# Minibinder mutations against a SiaC family protein

The target is a SiaC family regulatory phosphoprotein domain-containing protein from unclassified Flavobacteriales, possibly just one domain of it.

Target sequence: MDKFEIKEDTNTPLVLINFKTGNIKLIGSSTHSKPEEFYPTILKMLKKYFEDPAKSTKVLIDLDYYNDTSFNYIFQLVELIVGLEKFNRTQLNLEWYCHPEDRGILDDIKMISYQLQYPIKVLTYELVG

Starting binder: NSSDPSDYDFAKGGNLPLEDLIDLFIKFASRFPTIMNDALKEVAKMDVGGLDPKQLFRVIFDTFFKHYKKANGYDSSFLDEMAQ

In silico complex, binder last:
């Protein structure tokens, strides 16, 4: 398998894990009422990537908003991604894009960053479009 | 617009004052009242009488995230195996 991909939908984000290139993306909104039907497969694929990662990994997270139950899974995904660098498995570039007015998501990123003891690179659309 | 927000470090590392961390934690924990209640029940059984407010906050914070991860099915065993 060279990549795992889920198309963006109304209530679920686009997900990409490219096992060959190390490109990982989580883009859109996550408002599914049953995120336990969506995220466990993604966690499984990310664990599979972790076992034999590309030499460099670029992760792009760009979420408009999410419900609390989705956030629980997003936190788990970010913990695995950060683990790639903490265990020296890859050269990680993790970038989290956030609308500058979304104080809730910015606060969530700070909490994840503090909990994981990892400086998460946050970008607003002002510099990158 | 920040002057290069791509390099902004959200990690605690002494750059996040305790008051700001407490405020951040309270906002986050308020979204999960059952988890916070379970954490506070556990802390109430601990011998915390000799702790200053900063130490007490750390105990509450760590206990909360222990319960949060348990409630949400976090499996730390995978990362523990990768640490070897």
């Amino acid at each position: 398998m060279d990549k795992f991909e889920i198309k963006e939908d109304t209530n679920t984000p686009l997900v990409l894990i490219n096992f060959k290139t190390g490109n990982i993306k989580l883009i859109g909104s996550s408002t599914h009422s049953k995120p336990e039907e969506f995220y466990p497969t993604i966690l499984k694929m990310l664990k599979k990537y972790f076992e034999d990662p590309a030499k460099s990994t670029k992760v792009l997270i760009d979420l408009d908003y999410y419900n609390d139950t989705s956030f629980n899974y997003i936190f788990q995904l970010v913990e695995l991604i950060v683990g790639l660098e903490k265990f020296n498995r890859t050269q990680l570039n993790l970038e989290w894009y956030c609308h500058p007015e979304d104080r809730g998501i910015l606060d969530d990123i700070k909490m994840i960053s503090y909990q994981l003891q990892y400086p998460i690179k946050v970008l607003t659309y002002e510099l990158v479009g | 617009n920040s002057s290069d927000p791509s390099d902004y470090d959200f990690a605690k590392g002494g750059n996040l004052p305790l008051e700001d961390l407490i405020d951040l934690f309270i906002k986050f924990a308020s979204r999960f009242p059952t988890i916070m209640n379970d954490a506070l029940k556990e802390v109430a059984k601990m011998d915390v009488g000799g702790l200053d407010p900063k130490q007490l906050f750390r105990v509450i914070f760590d206990t909360f995230f222990k319960h949060y991860k348990k409630a949400n099915g976090y499996d730390s065993s995978f990362l523990d195996e990768m640490a070897q």

All structures and binding effects here are predictions, presumably reasonable but not measured.

## Trial 1: F28W+K69R

Binder Phe28, in helix 1, packs against target Phe71 and Met111, while Lys69, in helix 3, pairs with target Glu79. Predicted binding is much weaker, so the starting design remains the running best. Trp28 adds a hydrogen bond to target Asp108 and Arg69 keeps the salt bridge, but binder Tyr74 leaves target Phe75. The larger side chains may disturb neighboring packing.

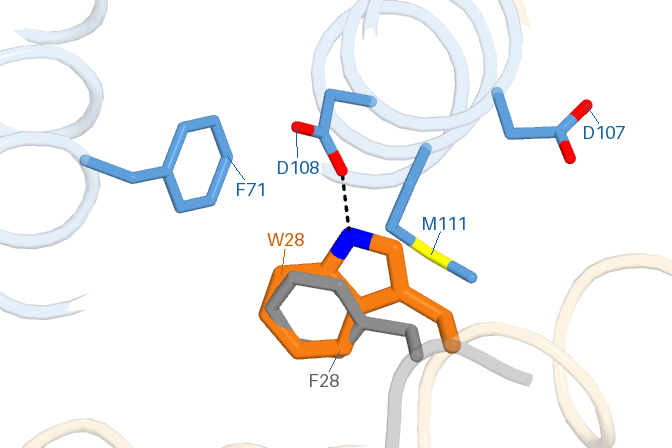
F28W near target Phe71, Asp108 and Met111, with the old side chain gray, the new one orange and target residues blue. Throughout, dashed lines are the polar contacts of just the one model drawn; some don't hold up in repeat predictions, and the text doesn't count them.

## Trial 2: D4L+L24K

Binder Asp4 has no steady contact; Leu24, in helix 1, lies against target Asp107, Lys110 and Met111. The pair is predicted to be deleterious and is dropped. Leu4 only grazes the target. Lys24 pairs with target Asp107 but loses Met111 and sits near the positive Lys110, probably a poor trade.

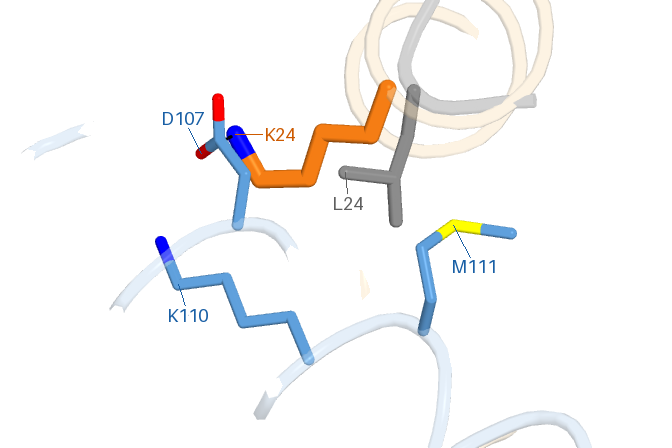
L24K beside target Asp107, Lys110 and Met111.

## Trial 3: S3R+D4E+Y8F

In the binder's N-terminal loop, Ser3 and Asp4 lack steady contacts, and Tyr8, on the following strand, brushes target Ile120 and Val122. The result is a predicted gain and becomes the running best. Arg3 reaches target Asp62 and Tyr125, Phe8 packs against target Lys121 and Leu123, and Glu4 stays free. Binder Asp9 also forms a backbone hydrogen bond with target Val122, suggesting better engagement of the target's strand.

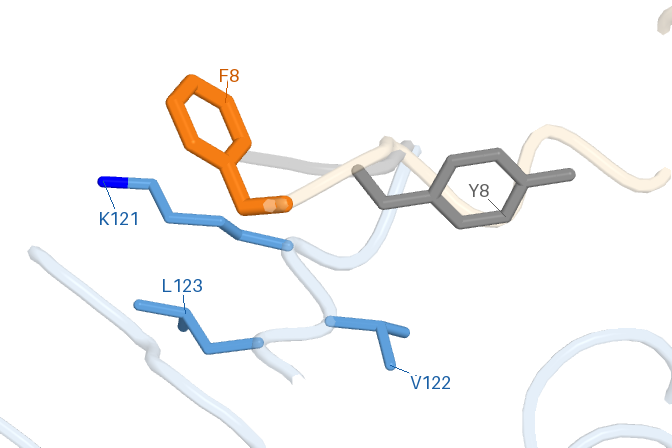
Y8F near target Lys121, Val122 and Leu123, with the old binder overlaid on the new pose.

## Trial 4: S6T+Q55E

Neither binder Ser6, in the strand, nor Gln55, in helix 3, contacts the target steadily. These mutations are expected to enhance affinity and are carried forward. Thr6 skims target Val122 through Thr124, and Glu55 touches nothing. Binder Phe10 and Leu16 settle against target Lys110, although the strand loses some of its previous contacts. Threonine's preference for strands may help, but the contacts give no clear explanation.

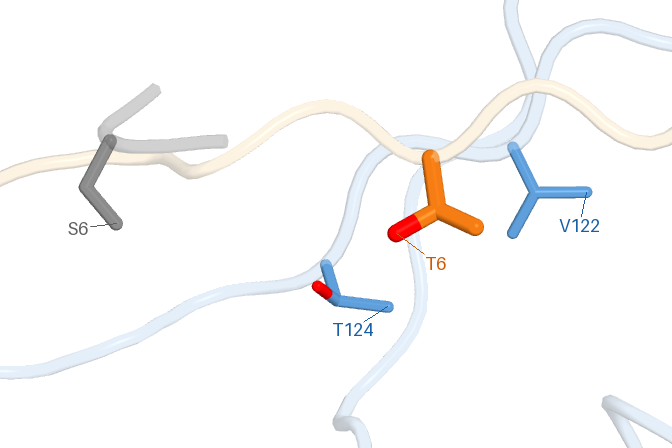
S6T near target Val122 and Thr124, with the old binder overlaid on the new pose.

## Trial 5: L21F+L24F

In binder helix 1, Leu21 touches target Tyr114, and Leu24 touches target Asp107, Lys110 and Met111. A large predicted loss follows, and both leucines stay. The new rings keep the same partners, but binder Asp20 loses its salt bridge to target Lys110 and Leu16 leaves target Tyr114. The extra bulk probably displaces these neighbors.

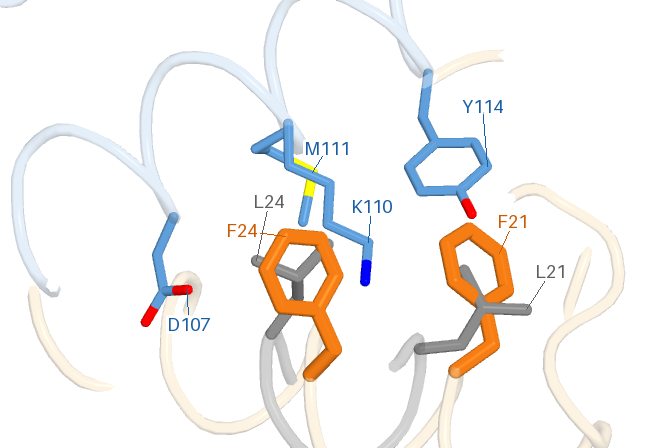
L21F and L24F against target Asp107, Lys110, Met111 and Tyr114.

## Trial 6: L16V+Y74H

Binder loop residue Leu16 rests on target Lys110 and Tyr114. Tyr74, in another loop, packs against target Phe75 and Gln76 and hydrogen-bonds to Glu79. The combination is computed to be unfavorable and is discarded. His74 retains those partners and adds target Asn72, whereas Val16, perhaps too short, loses contact. The salt bridge from binder Asp20 also disappears.

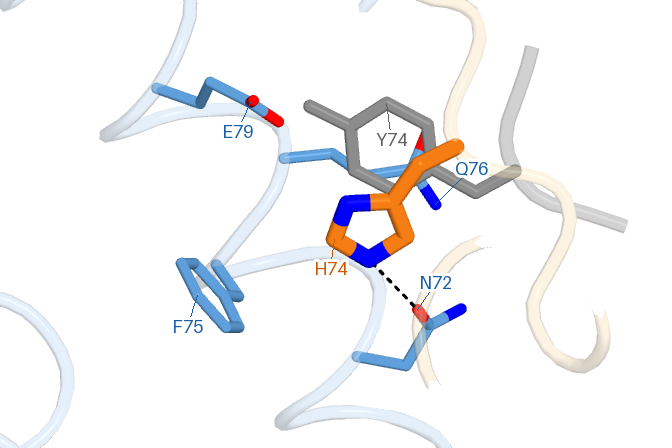
Y74H among target Asn72, Phe75, Gln76 and Glu79.

## Trial 7: F8Y+T34K+F57L

Binder Phe8 packs against target Val122, Thr34 in helix 2 has no steady contact, and Phe57 in helix 3 grazes target Tyr114. The set is predicted to be neutral, leaving the running best unchanged. Tyr8 switches to target Lys121, while Lys34 and Leu57 remain peripheral, which may explain the tolerance.

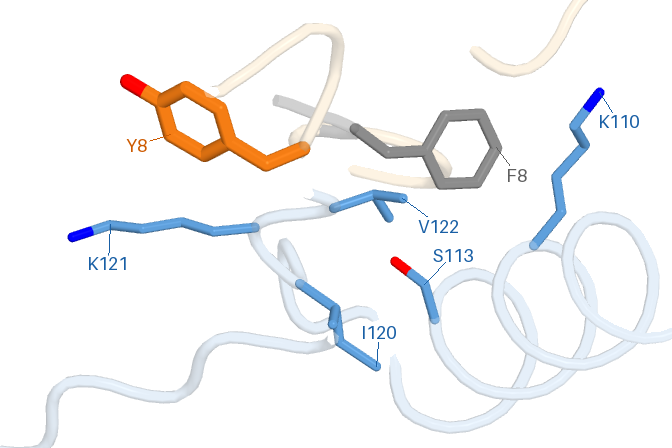
F8Y near target Ile120, Lys121 and Val122.

## Trial 8: D9S+G50N+Y68L

Binder loop residues Asp9 and Gly50 lack steady contacts. Tyr68, in helix 3, packs against target Phe71 and Asn72 and hydrogen-bonds to the latter's backbone. Predicted binding is far weaker, and none is kept. Leu68 retains both partners, Asn50 stays free, and Ser9 bonds to the backbone of target Val122. Binder Phe10 and Leu16 lose target Lys110, a possible cost that cannot be assigned to one mutation.

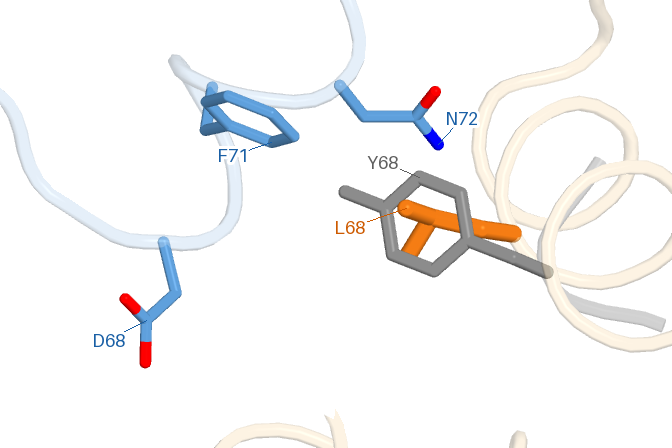
Y68L beside target Asp68, Phe71 and Asn72.

## Trial 9: D7E+D9S

Binder Asp7, in the strand, touches target Lys121, while Asp9 has no steady partner. This pair is predicted to be beneficial and joins the running best. Glu7 spans target Lys121 and Leu123, and Ser9 meets target Pro119. Binder Pro5, Phe10 and Ala11 gain target Tyr125, Ile109 and Tyr114, respectively, so the whole segment appears better seated. Trial 8's predicted loss therefore probably reflects the mutations accompanying D9S there.

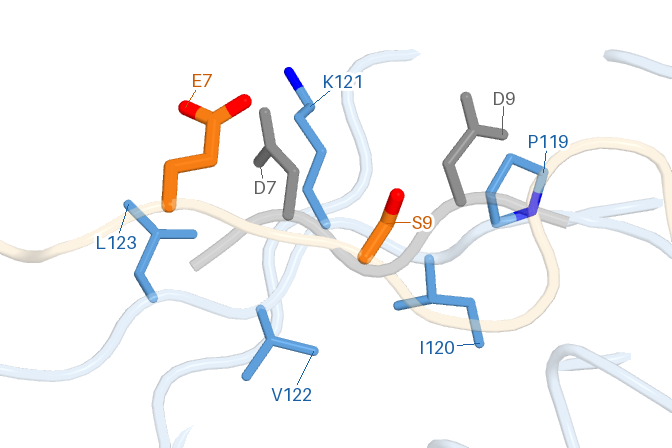
D7E and D9S along target Pro119 through Leu123, with the old binder overlaid on the new pose.

## Trial 10: L16A+L24M

Binder Leu16 covers target Lys110 and Tyr114, and Leu24 contacts target Asp107, Lys110 and Met111. The mutations are expected to reduce affinity sharply and are dropped. Ala16 loses contact, Met24 gives up Asp107, and binder Ala11 leaves target Ser113 and Tyr114. As with valine, shortening position 16 likely removes useful packing.

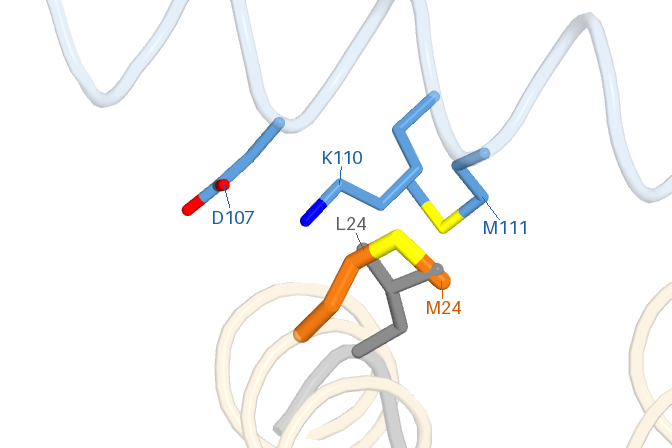
L24M beside target Asp107, Lys110 and Met111.

## Trial 11: R58K+F65Q

In binder helix 3, Arg58 hydrogen-bonds to target Tyr114 and packs against it and Gln117. Phe65 covers target Phe75, Met111 and Gln115. The outcome is a large predicted loss, so the running best stands. Lys58 makes no steady contact and Gln65 keeps only Gln115. Lysine probably cannot reproduce arginine's bonding, and glutamine is a poor cover for a hydrophobic patch.

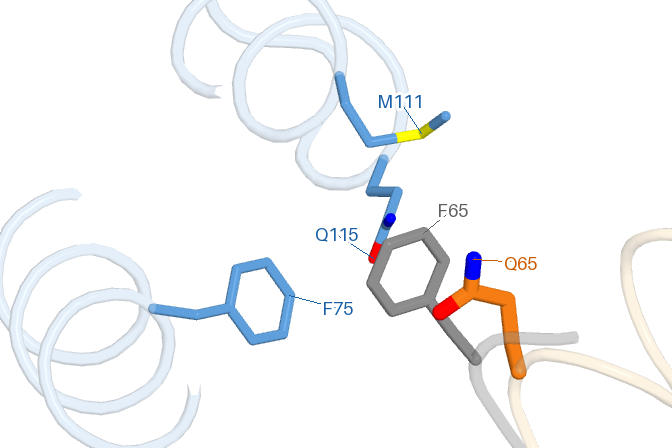
F65Q near target Phe75, Met111 and Gln115.

## Trial 12: T6S+E7D+F8Y

Binder Thr6 and Phe8 form backbone hydrogen bonds with target Thr124 and Val122, respectively, while Glu7 packs against target Lys121 and Leu123. Predicted binding is weaker, and the mutations are discarded. Ser6 keeps its bonds, but Asp7 now bonds to Thr124, and Tyr8 leaves Val122 for Lys121 and Leu123. The strand seems to shift, with binder Ser9 losing target Pro119 and Phe10 losing target Leu106.

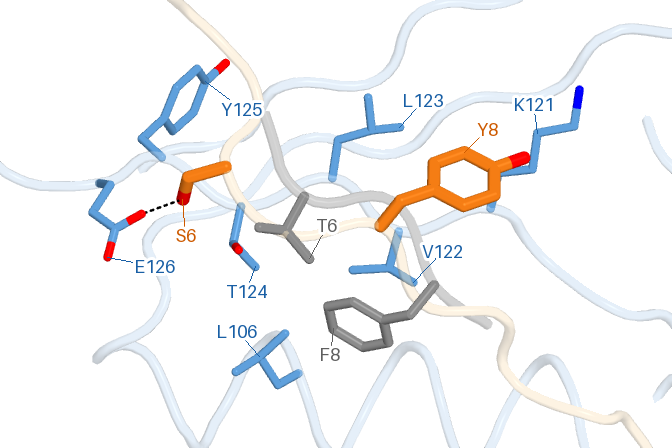
T6S and F8Y near target Leu106 and Lys121 through Glu126.

## Trial 13: S9A+D20F+F32L

Binder Ser9 touches target Pro119, Asp20 in helix 1 pairs with target Lys110, and loop residue Phe32 brushes target Phe71. The set is computed to be strongly unfavorable and is not retained. Ala9 and Phe20 make only glancing contacts, and Leu32 makes no steady ones. The lost salt bridge is a plausible cause, as is binder Ala11 leaving target Ser113 and Tyr114.

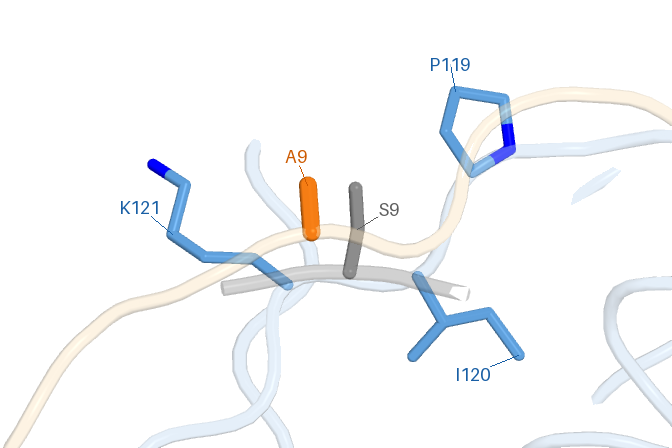
S9A near target Pro119, Ile120 and Lys121.

## Trial 14: A11G+L21K

Binder loop residue Ala11 sits against target Ser113 and Tyr114, and Leu21 also touches Tyr114. These mutations are predicted to be highly deleterious and are dropped. Gly11 loses contact, and although Lys21 still reaches Tyr114, binder Leu16 no longer does. Removing a methyl group and adding a charge probably loosens the nonpolar cluster around that ring.

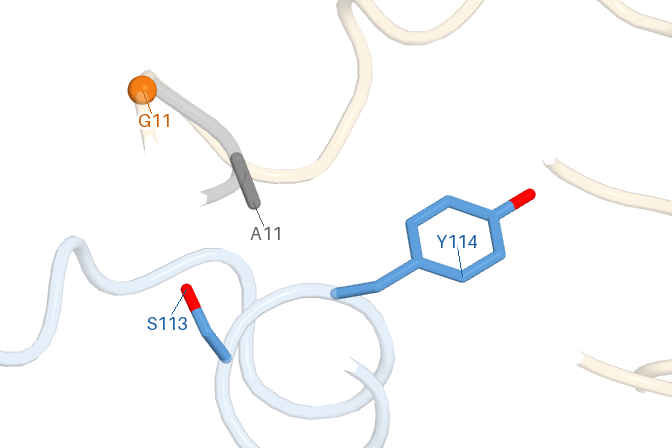
A11G beside target Ser113 and Tyr114.

## Trial 15: R3H+F10Y

Binder Arg3 now only skims target Tyr125, while loop residue Phe10 nestles among target Leu106, Ile109, Lys110 and Val122. The pair gives a predicted loss and is set aside. His3 has no steady contact. Tyr10 gains a backbone hydrogen bond to target Ser113 but loses Leu106, suggesting that a hydroxyl fits this largely nonpolar pocket poorly.

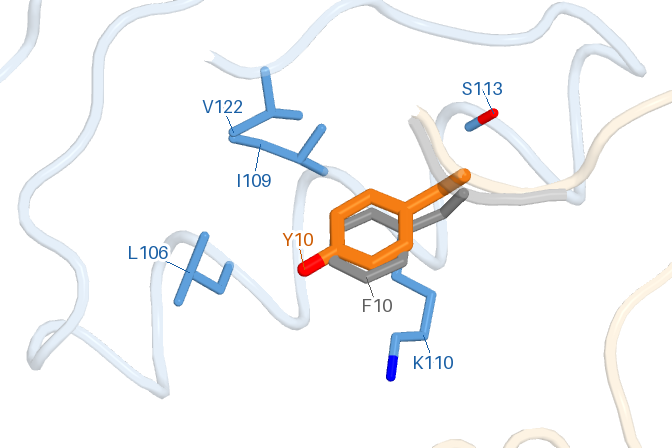
F10Y among target Leu106, Ile109, Lys110, Ser113 and Val122.

## Trial 16: R31L+F65Y

Binder Arg31, in helix 1, bridges target Asp68 and Asp108, and Phe65 covers target Phe75, Met111 and Gln115. Predicted binding is much weaker, so both original residues stay. Leu31 loses the salt bridges. Tyr65 hydrogen-bonds to target Glu79 but, like glutamine, gives up Met111. The new bond apparently cannot offset the lost charge pairing and packing.

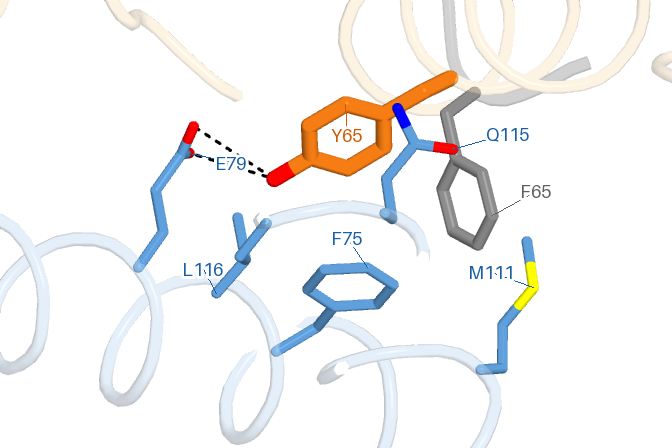
F65Y near target Phe75, Glu79, Met111 and Gln115.

## Trial 17: F8M+D62K

Binder Phe8 packs against target Val122 and Thr124 and bonds to the Val122 backbone. Binder Asp62, in helix 3, hydrogen-bonds to target Gln115. The mutations are expected to reduce affinity greatly and are discarded. Met8 keeps only the Val122 packing, Lys62 has no steady contact, and binder Phe10 loses target Leu106 and Ile109. An aromatic ring at position 8 may help position the adjoining loop.

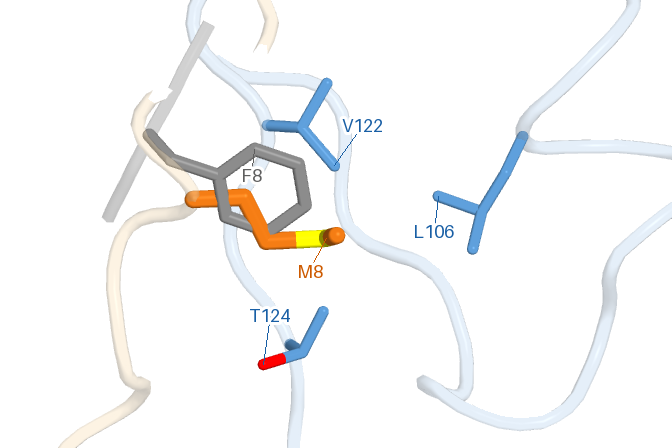
F8M near target Leu106, Val122 and Thr124.

## Final design

The overall best comes from trial 9 and carries S3R+D4E+S6T+D7E+Y8F+D9S+Q55E. Its interface is confidently modelled, and its predicted binding is far stronger than the starting design's.

Final binder: NSREPTEFSFAKGGNLPLEDLIDLFIKFASRFPTIMNDALKEVAKMDVGGLDPKELFRVIFDTFFKHYKKANGYDSSFLDEMAQ

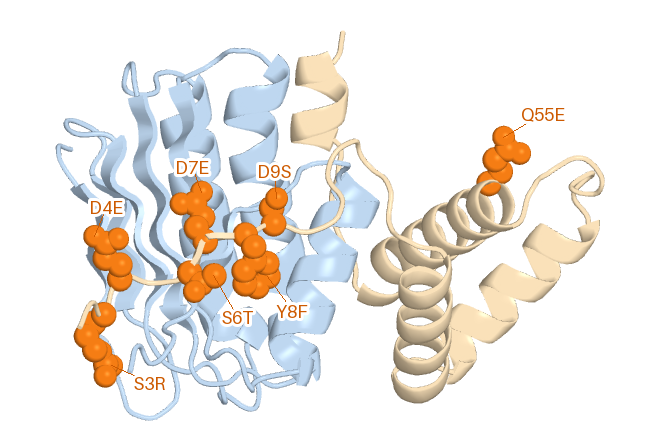
The final complex, with the target pale blue, the binder pale orange and the mutated side chains as orange spheres.

## What the predictions favor

Because mutations were tested in groups, individual preferences are inferences. Every predicted gain involves the binder's N-terminal segment. The favored arrangement pairs the backbones of Thr6 and Phe8 with target Thr124 and Val122, supported by Glu7 and Ser9, with Phe10 in the nonpolar pocket by target Leu106 and Ile109.

Around target Lys110, Met111 and Tyr114, the predictions favor closely fitted aliphatic side chains: binder Ala11, Leu16, Leu21 and Leu24. Binder Phe28 and Phe65 supply nonpolar rings for target Phe71, Phe75 and Met111, flanked by Tyr68 and Tyr74. Binder Phe78, Leu79 and Met82 cover the patch around target Phe50, Leu80 and Phe87, though they were never varied.

The favored polar contacts join binder Asp20 to target Lys110, Arg31 to target Asp68 and Asp108, Arg58 to target Tyr114, Asp62 to target Gln115, and Lys69 to target Glu79. The predictions argue against breaking these pairs, resizing or charging the leucines, and trading nonpolar packing for an extra hydrogen bond.